# Mutations in a minibinder designed against OsmC

The target was the osmotically inducible protein OsmC from Candidatus Omnitrophota.

Target sequence: MNNLTVAYQGGIKFEAMAGKHNLTIDLPPEKGGTDAGMAPPDLFVASLGSCIGVYVVRYCQNAKIDAEGCVISLDWRLSDDKKSIAAVEVKVRLPKADPGPRARAILEAARSCLIHNTLHGGLNVDITLESAR

Starting binder sequence: GRERRLRKIEEDMEEAIRYILENIVEEYLYNLVFLMAFDEAIAEAAEEGAPEEEVWRELKEAMREGREKIREIRRRQ

Backbone model:
């Protein structure tokens, strides 16, 4: 069981903590925040992008493909009813290398990442309320 | 040829399994370890002009078999 907390910090700001690491979550002013950190949908998409990046870079390092300057670019959009993220389009950029025959292996590494697999599978979310008592 | 390639892929899969078990690799990293183990086989197949779709079918089958073998080993322990 892995543990992570997201703690309210006033306004509409939150602090996410996992072990010794943290980050600030906020909203832009037009949505009631102070723009002090990334908004939740951008964090969700960033988690996918960084997961892809870890797999791609690890594969590249093993295959001796120069991954310096690698950028995972993600474009996302809301569903028509605006209740969910409908799509994420991902581009893997390797500015220092031509992967040649390994191009497909890089894409397969990206598609093997944990977050990608999570989005293709069923994810159970169980929410409970614990009172001060 | 194809038979030599299949033998190489099988050997790489077995080596990846040993690495996974010896290093207690988390299951969500299995396919990455297999892909890394297959790097030389991928390069050799391309040099020989082997059909890409056929090679990837073989590699994905080996990854599936490798995951099943690891599950079998852990069930017997």
């Amino acid at each position: 069981m892995n543990n992570l907390t997201v703690a309210y910090q006033g306004g509409i700001k939150f602090e996410a903590m996992a072990g010794k690491h943290n980050l600030t979550i906020d909203l832009p002013p037009e949505k009631g925040g102070t723009d002090a950190g990334m908004a939740p949908p951008d964090l969700f998409v960033a988690s996918l992008g960084s997961c892809i990046g870890v797999y791609v870079v690890r594969y590249c390092q093993n295959a001796k493909i120069d991954a310096e300057g690698c950028v995972i670019s993600l474009d996302w959009r809301l569903s028509d009813d605006k209740k969910s993220i409908a799509a994420v389009e991902v581009k893997v950029r390797l500015p220092k290398a031509d992967p040649g025959p390994r191009a497909r292996a890089i894409l397969e590494a990206a598609r093997s990442c944990l977050i990608h697999n999570t989005l293709h599978g069923g994810l159970n979310v169980d929410i409970t309320l614990e009172s001060a008592r | 040829g194809r038979e030599r390639r299949l033998r190489k892929i099988e050997e790489d899969m077995e080596e990846a399994i040993r690495y996974i078990l010896e290093n207690i690799v988390e299951e969500y990293l299995y396919n990455l370890v297999f892909l890394m183990a297959f790097d030389e086989a991928i390069a050799e197949a391309a040099e020989e002009g082997a059909p890409e779709e056929e090679v990837w079918r073989e590699l994905k089958e080996a990854m599936r078999e490798g995951r099943e073998k690891i599950r079998e080993i852990r069930r017997r322990q």

All structures and binding effects described here were computed, and none is an experimental measurement.

## I42W

I42W was a poorer predicted binder than the starting design. Binder I42, on helix 2, had only grazed target Y59, P101 and A105. The tryptophan hydrogen-bonded to the backbone of P101 and lay against target R104, with which binder E52 gained a salt bridge. However, binder L32 lost contact with Y59, and binder W56 with A105, suggesting that the large ring unsettled its neighbours.

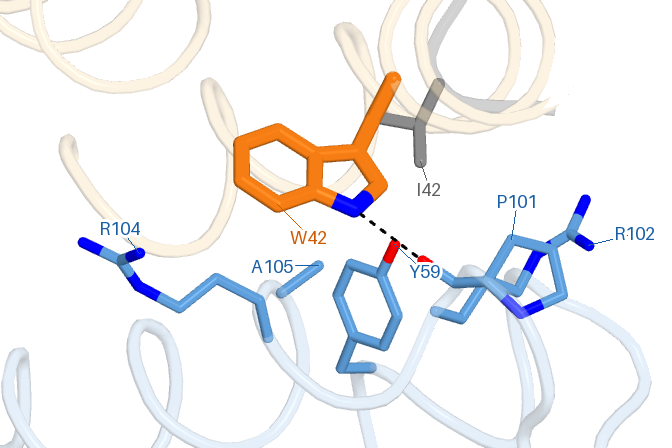
I42W near target Y59, P101, R104 and A105, with the old side chain in gray, the new one in orange and target residues in blue. The close-ups each come from a single predicted structure, whose polar contacts are dashed; the discussion ignores those that don't recur across predictions.

## L29R+M36Y+D39R

L29R+M36Y+D39R was predicted to be severely damaging, and no reliable complex was obtained. On helix 2, L29 had rested on target Y55 and M36 on target Y59 and N62, while D39 had hydrogen-bonded to Y59 and paired with target R102. An arginine at position 39 might repel R102, but the loss could not be assigned to one mutation.

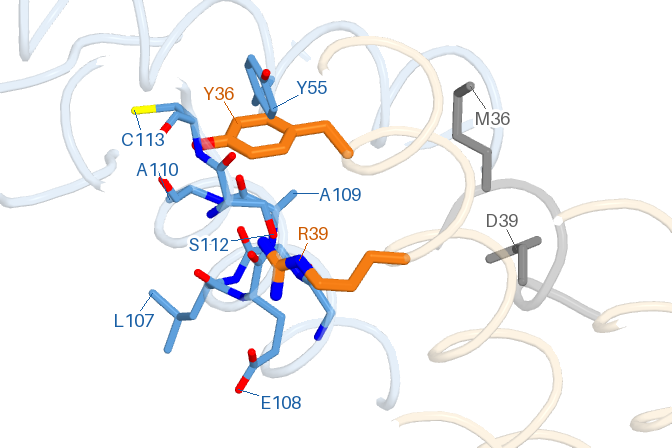
M36Y+D39R overlaid on the earlier pose, with target Y55, A105, E108, A109 and S112.

## M36K+E53K+K60V

M36K+E53K+K60V was a much poorer predicted binder, with an uncertain placement on the target. It replaced the methionine lying against target Y59 and N62 and removed the salt bridges from helix 3, which joined binder E53 to target R104 and binder K60 to target E108. The combined loss of packing and charge pairing was a possible cause.

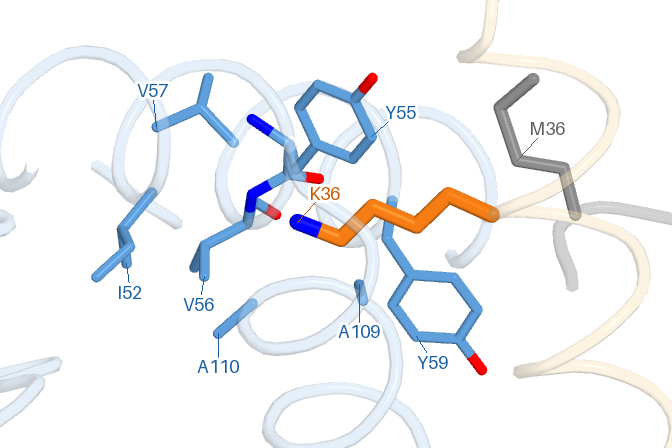
M36K from this variant, superposed on the earlier pose, with target Y55, Y59, A109 and A110.

## Y28V

Y28V was predicted to be tolerated, with no clear gain, and was not carried forward. Binder Y28, on helix 2, hydrogen-bonded to target Y55 through its backbone and leaned against target L114. Valine preserved both interactions, so the aromatic ring appeared dispensable.

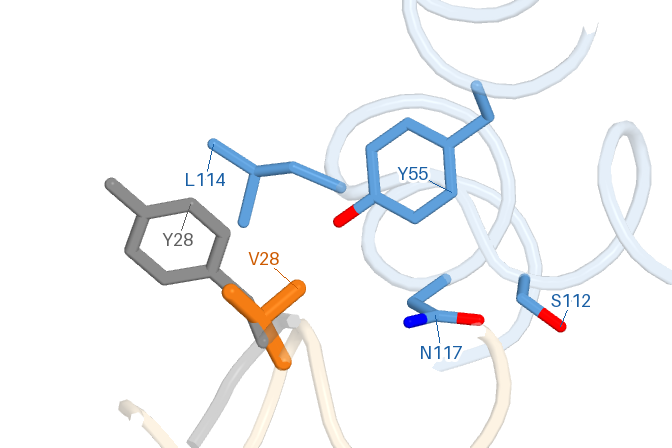
Y28V beside target Y55, S112, L114 and N117.

## E53W

E53W left predicted binding essentially unchanged and was not retained. The salt bridge from binder E53 to target R104 disappeared, and the tryptophan found no lasting partner. This ion pair probably contributed little, as is common where charges remain exposed to water.

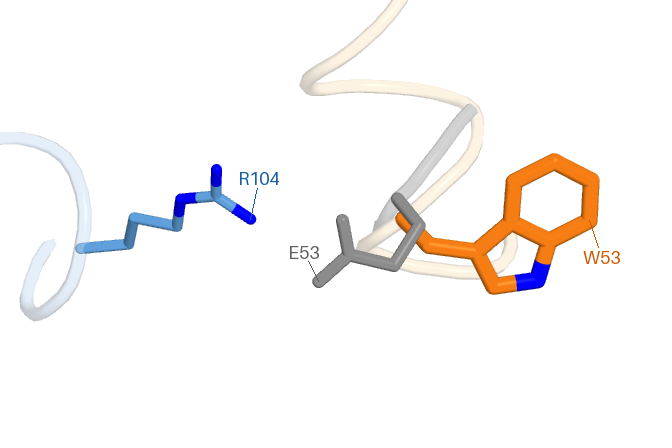
E53W and target R104.

## L35D

L35D was predicted to be highly damaging, leaving the binding mode unresolved. Binder L35, on helix 2, had nestled against target Y59, E108 and A109. Aspartate would offer less nonpolar surface and put a negative charge near E108, and either effect could have made this site unfavorable.

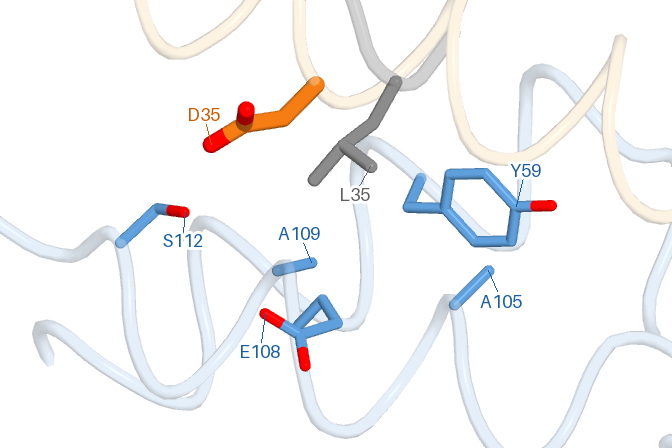
L35D placed on the earlier pose, among target Y59, A105, E108, A109 and S112.

## Y28K+D39S+A46I

Y28K+D39S+A46I yielded a far poorer predicted binder that could not be docked with confidence. Along helix 2, Y28 had touched target L114, D39 had engaged target Y59, A63 and R102, and A46 had sat against target P101. Serine could not preserve the salt bridge to R102, although a charge beside L114 or extra bulk beside P101 may also have mattered.

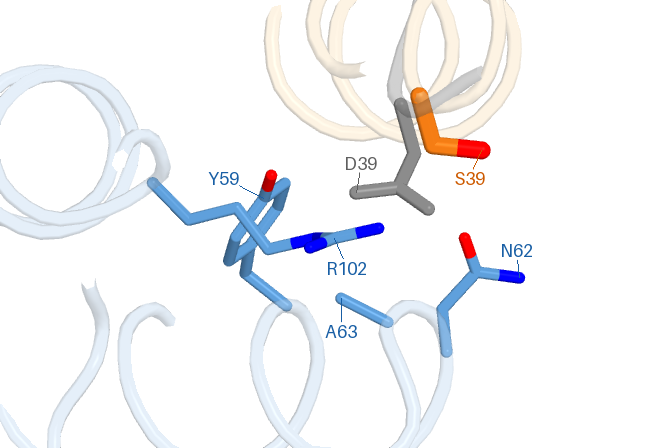
D39S from this variant, mapped onto the earlier pose, with target Y59, N62, A63 and R102.

## E52W+E53V+W56I

E52W+E53V+W56I was predicted to be very damaging, and no dependable pose emerged. All three positions lay on helix 3, where E52 had brushed target R104, E53 had paired with it, and W56 had covered target R104, A105 and E108. Since E53 had already proved replaceable, suspicion fell on the other mutations, but this variant did not separate them.

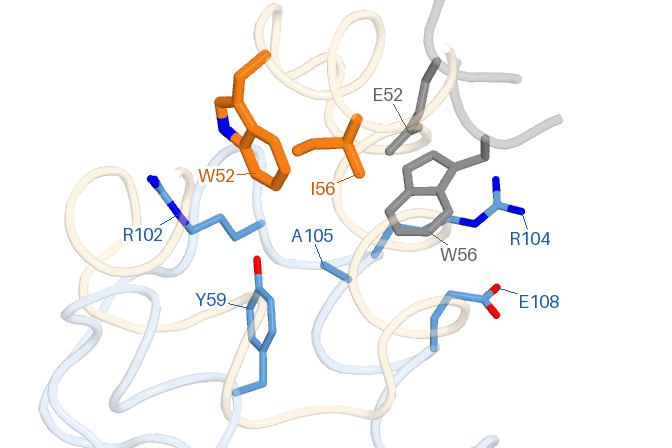
W56I and E52W overlaid on the earlier pose, near target R102, R104, A105 and E108.

## D39Q

D39Q alone produced a much poorer predicted binder, without a trustworthy pose. The aspartate had hydrogen-bonded to target Y59, touched A63 and formed a salt bridge with R102. Glutamine can also form hydrogen bonds but is longer and neutral, so the site appeared to need the charge of aspartate, its short reach, or both.

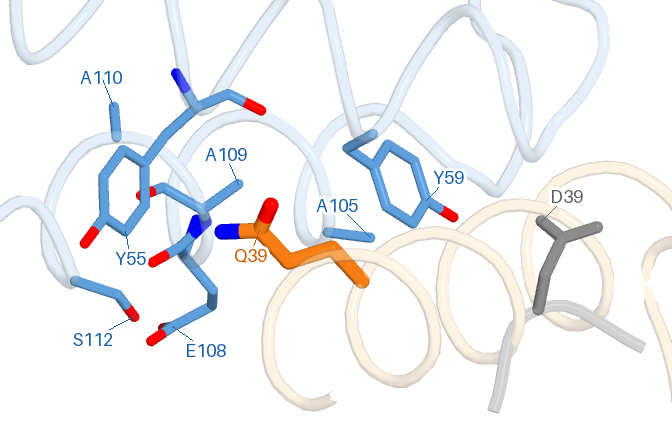
D39Q superposed on the earlier pose, with target Y55, Y59, A105, E108 and A109.

## M36Q+D39G+K60E

M36Q+D39G+K60E was predicted to be damaging. Binder Q36 kept the methionine's contacts with target Y59 and N62 and added a hydrogen bond to the backbone of target R58. G39, however, lost the aspartate's polar interactions and scarcely reached target R102, while E60 faced target E108 with a like charge in place of a salt bridge. Binder L29 also left target Y55. These losses presumably outweighed the new bond.

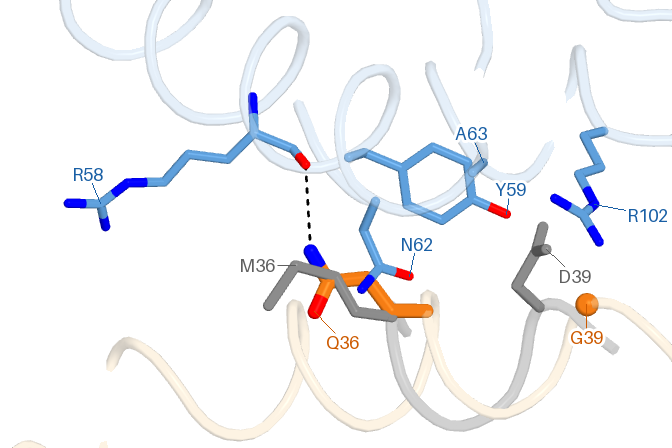
M36Q and D39G with target R58, Y59, N62, A63 and R102.

## L35I

L35I was predicted to be tolerated but offered no advantage, so the starting sequence remained the best design so far. Isoleucine stayed against target Y59 and E108 but lost A109, and binder E52 settled against target R104. Together with L35D, this suggested that hydrophobic character mattered more here than exact shape.

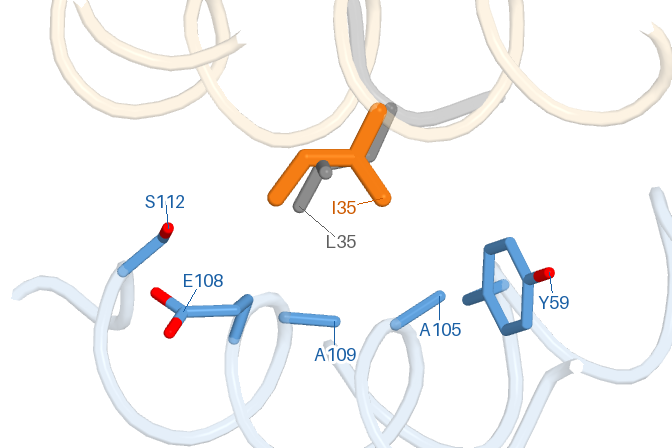
L35I among target Y59, A105, E108, A109 and S112.

## L29D

L29D was a better predicted binder and became the best design so far. The leucine, on helix 2, had simply rested on target Y55. Aspartate instead hydrogen-bonded to Y55 and formed a salt bridge with target R58. A carboxylate can accept a hydrogen bond from a tyrosine hydroxyl while pairing with an arginine, which probably explained the gain.

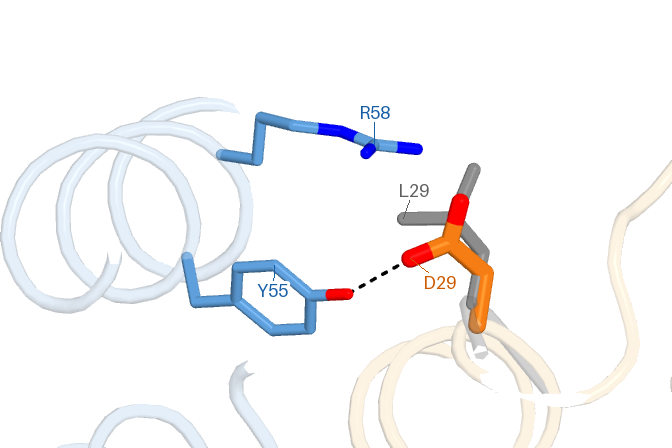
L29D with target Y55 and R58.

## I24Q+W56F+K60H

Added to the L29D design, I24Q+W56F+K60H was predicted to be advantageous, and all three mutations were carried forward. Binder position 24, in a loop, had no persistent target contact before or after. On helix 3, F56 covered target R104, A105 and E108 as tryptophan had. H60 replaced the lysine's salt bridge to E108 with a hydrogen bond and removed a positive charge close to R104. Binder D39 now also packed against target Y59, and binder E52 against R104. Reduced repulsion and a closer fit may have helped, but no mutation was tested alone.

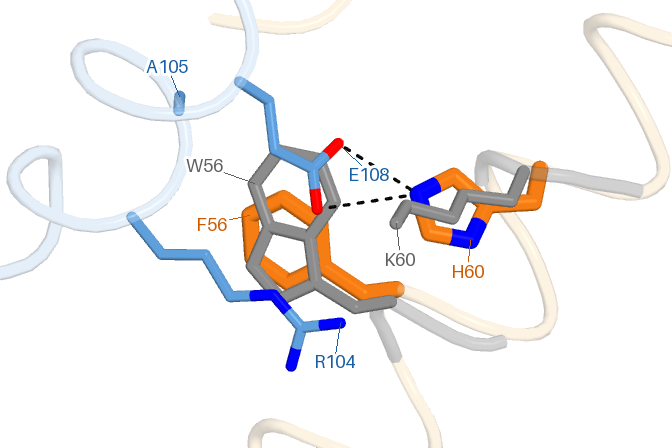
W56F and K60H facing target R104, A105 and E108.

## E52W

Relative to the new best design so far, E52W was predicted to be strongly damaging. Binder E52 had lain against target R104, whereas the tryptophan contacted target P101, and binder D39 lost its packing with target Y59. The mutation removed a negative charge beside an arginine, and its bulk may also have disturbed the wider interface.

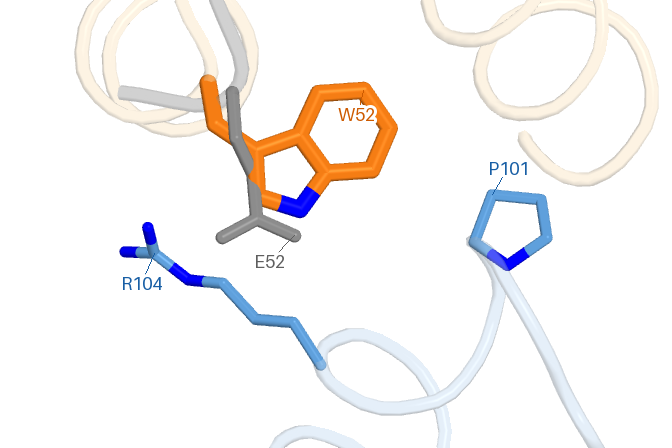
E52W with target P101 and R104.

## Y28R+D39M+I42F

Y28R+D39M+I42F was a far poorer predicted binder, and its position on the target was uncertain. Methionine could not reproduce the polar bonds from D39 to target Y59 and R102. The variant also put a charge at the contact with target L114 and a ring where I42 had skimmed target Y59, P101 and A105. The outcome resembled D39Q, although any of the mutations could have contributed.

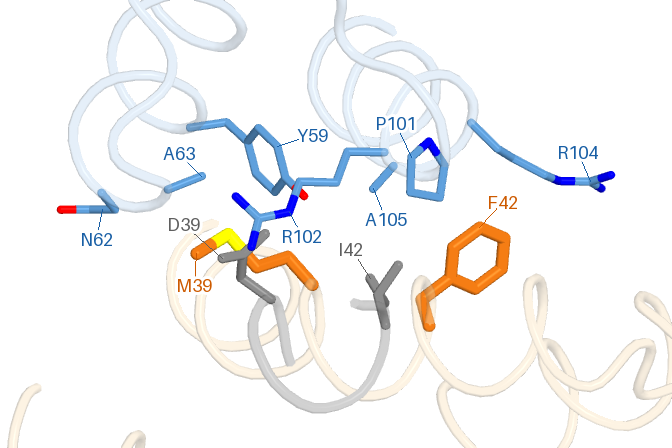
D39M and I42F laid over the earlier pose, with target Y59, A63, P101, R102 and A105.

## E52M

E52M was a poorer predicted binder than the best design so far. Methionine made only glancing contact with target R104, against which the glutamate had packed. A flexible side chain of similar length was therefore insufficient, hinting that the negative charge mattered.

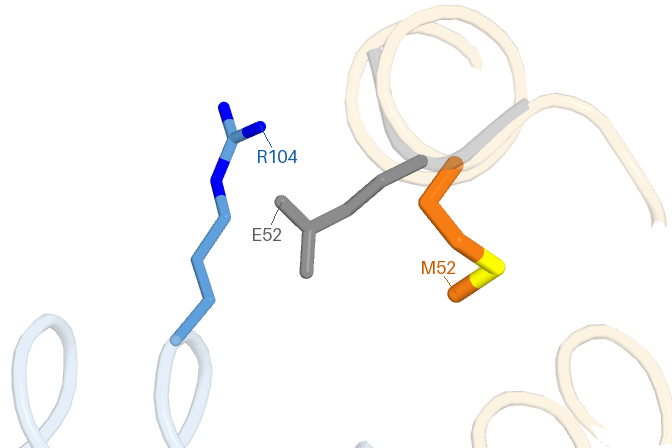
E52M beside target R104.

## E52L

E52L was likewise predicted to be damaging, and leucine hardly reached target R104. Tryptophan, methionine and leucine had each given up both the charge and the close contact of binder E52. Attraction to the arginine was a plausible common explanation, although E52 formed no salt bridge in the best design so far.

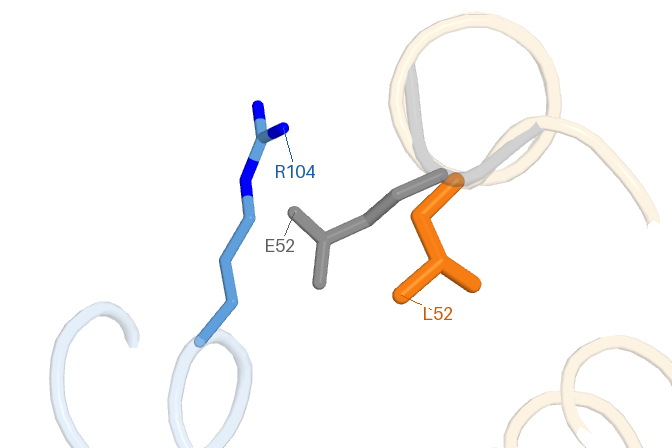
E52L and target R104.

## A43V

A43V was predicted to be advantageous and was retained. Binder A43, on helix 2, had been only just in touch with target R102, whereas valine packed against it. The added methyl groups probably filled a small gap beside the arginine that also paired with binder D39.

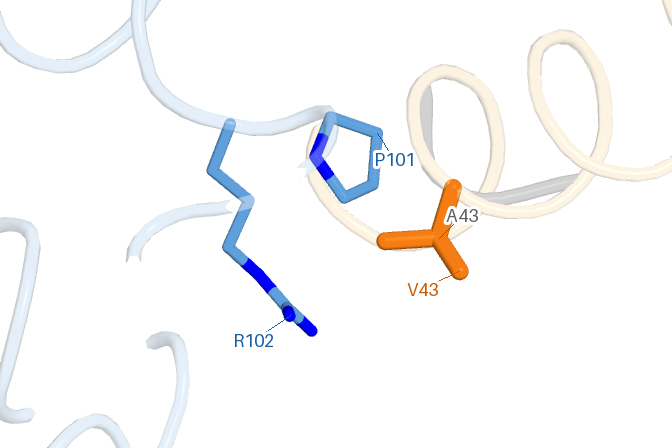
A43V next to target P101 and R102.

## The resulting design

The best design overall carried I24Q+L29D+A43V+W56F+K60H. It was a much better predicted binder than the starting design, and its interface was modelled with confidence.

Final binder sequence: GRERRLRKIEEDMEEAIRYILENQVEEYDYNLVFLMAFDEAIVEAAEEGAPEEEVFRELHEAMREGREKIREIRRRQ

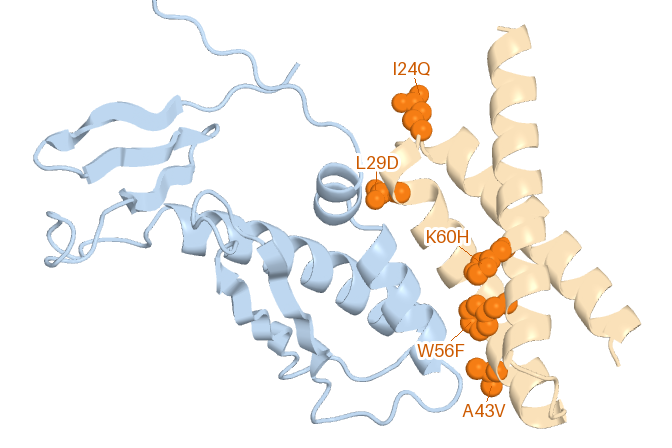
The final complex, with the target in pale blue, the binder in pale orange and side chains that differ from the start as orange spheres.

## What the predictions favored against OsmC

The predictions favored hydrophobic packing around target Y55, Y59 and A109, flanked by acidic side chains facing the target's arginines. On binder helix 2, L32, L35 and M36 supplied the packing, and position 35 accepted isoleucine but not aspartate. Aspartate was preferred at position 29, for target Y55 and R58, and at position 39, for target Y59 and R102. Valine at position 43 added contact with R102, and tyrosine or valine at position 28 suited target L114.

On helix 3, the predictions favored glutamate at position 52 beside target R104, whereas E53 was replaceable. An aromatic residue at position 56 covered target R104, A105 and E108, and histidine at position 60 hydrogen-bonded to E108, although F56 and H60 were only assessed together and alongside I24Q.

The changes to avoid were replacement of D39, which lowered predicted binding in every variant that included it, a negative charge at position 35, tryptophan at position 42, and hydrophobic residues at position 52.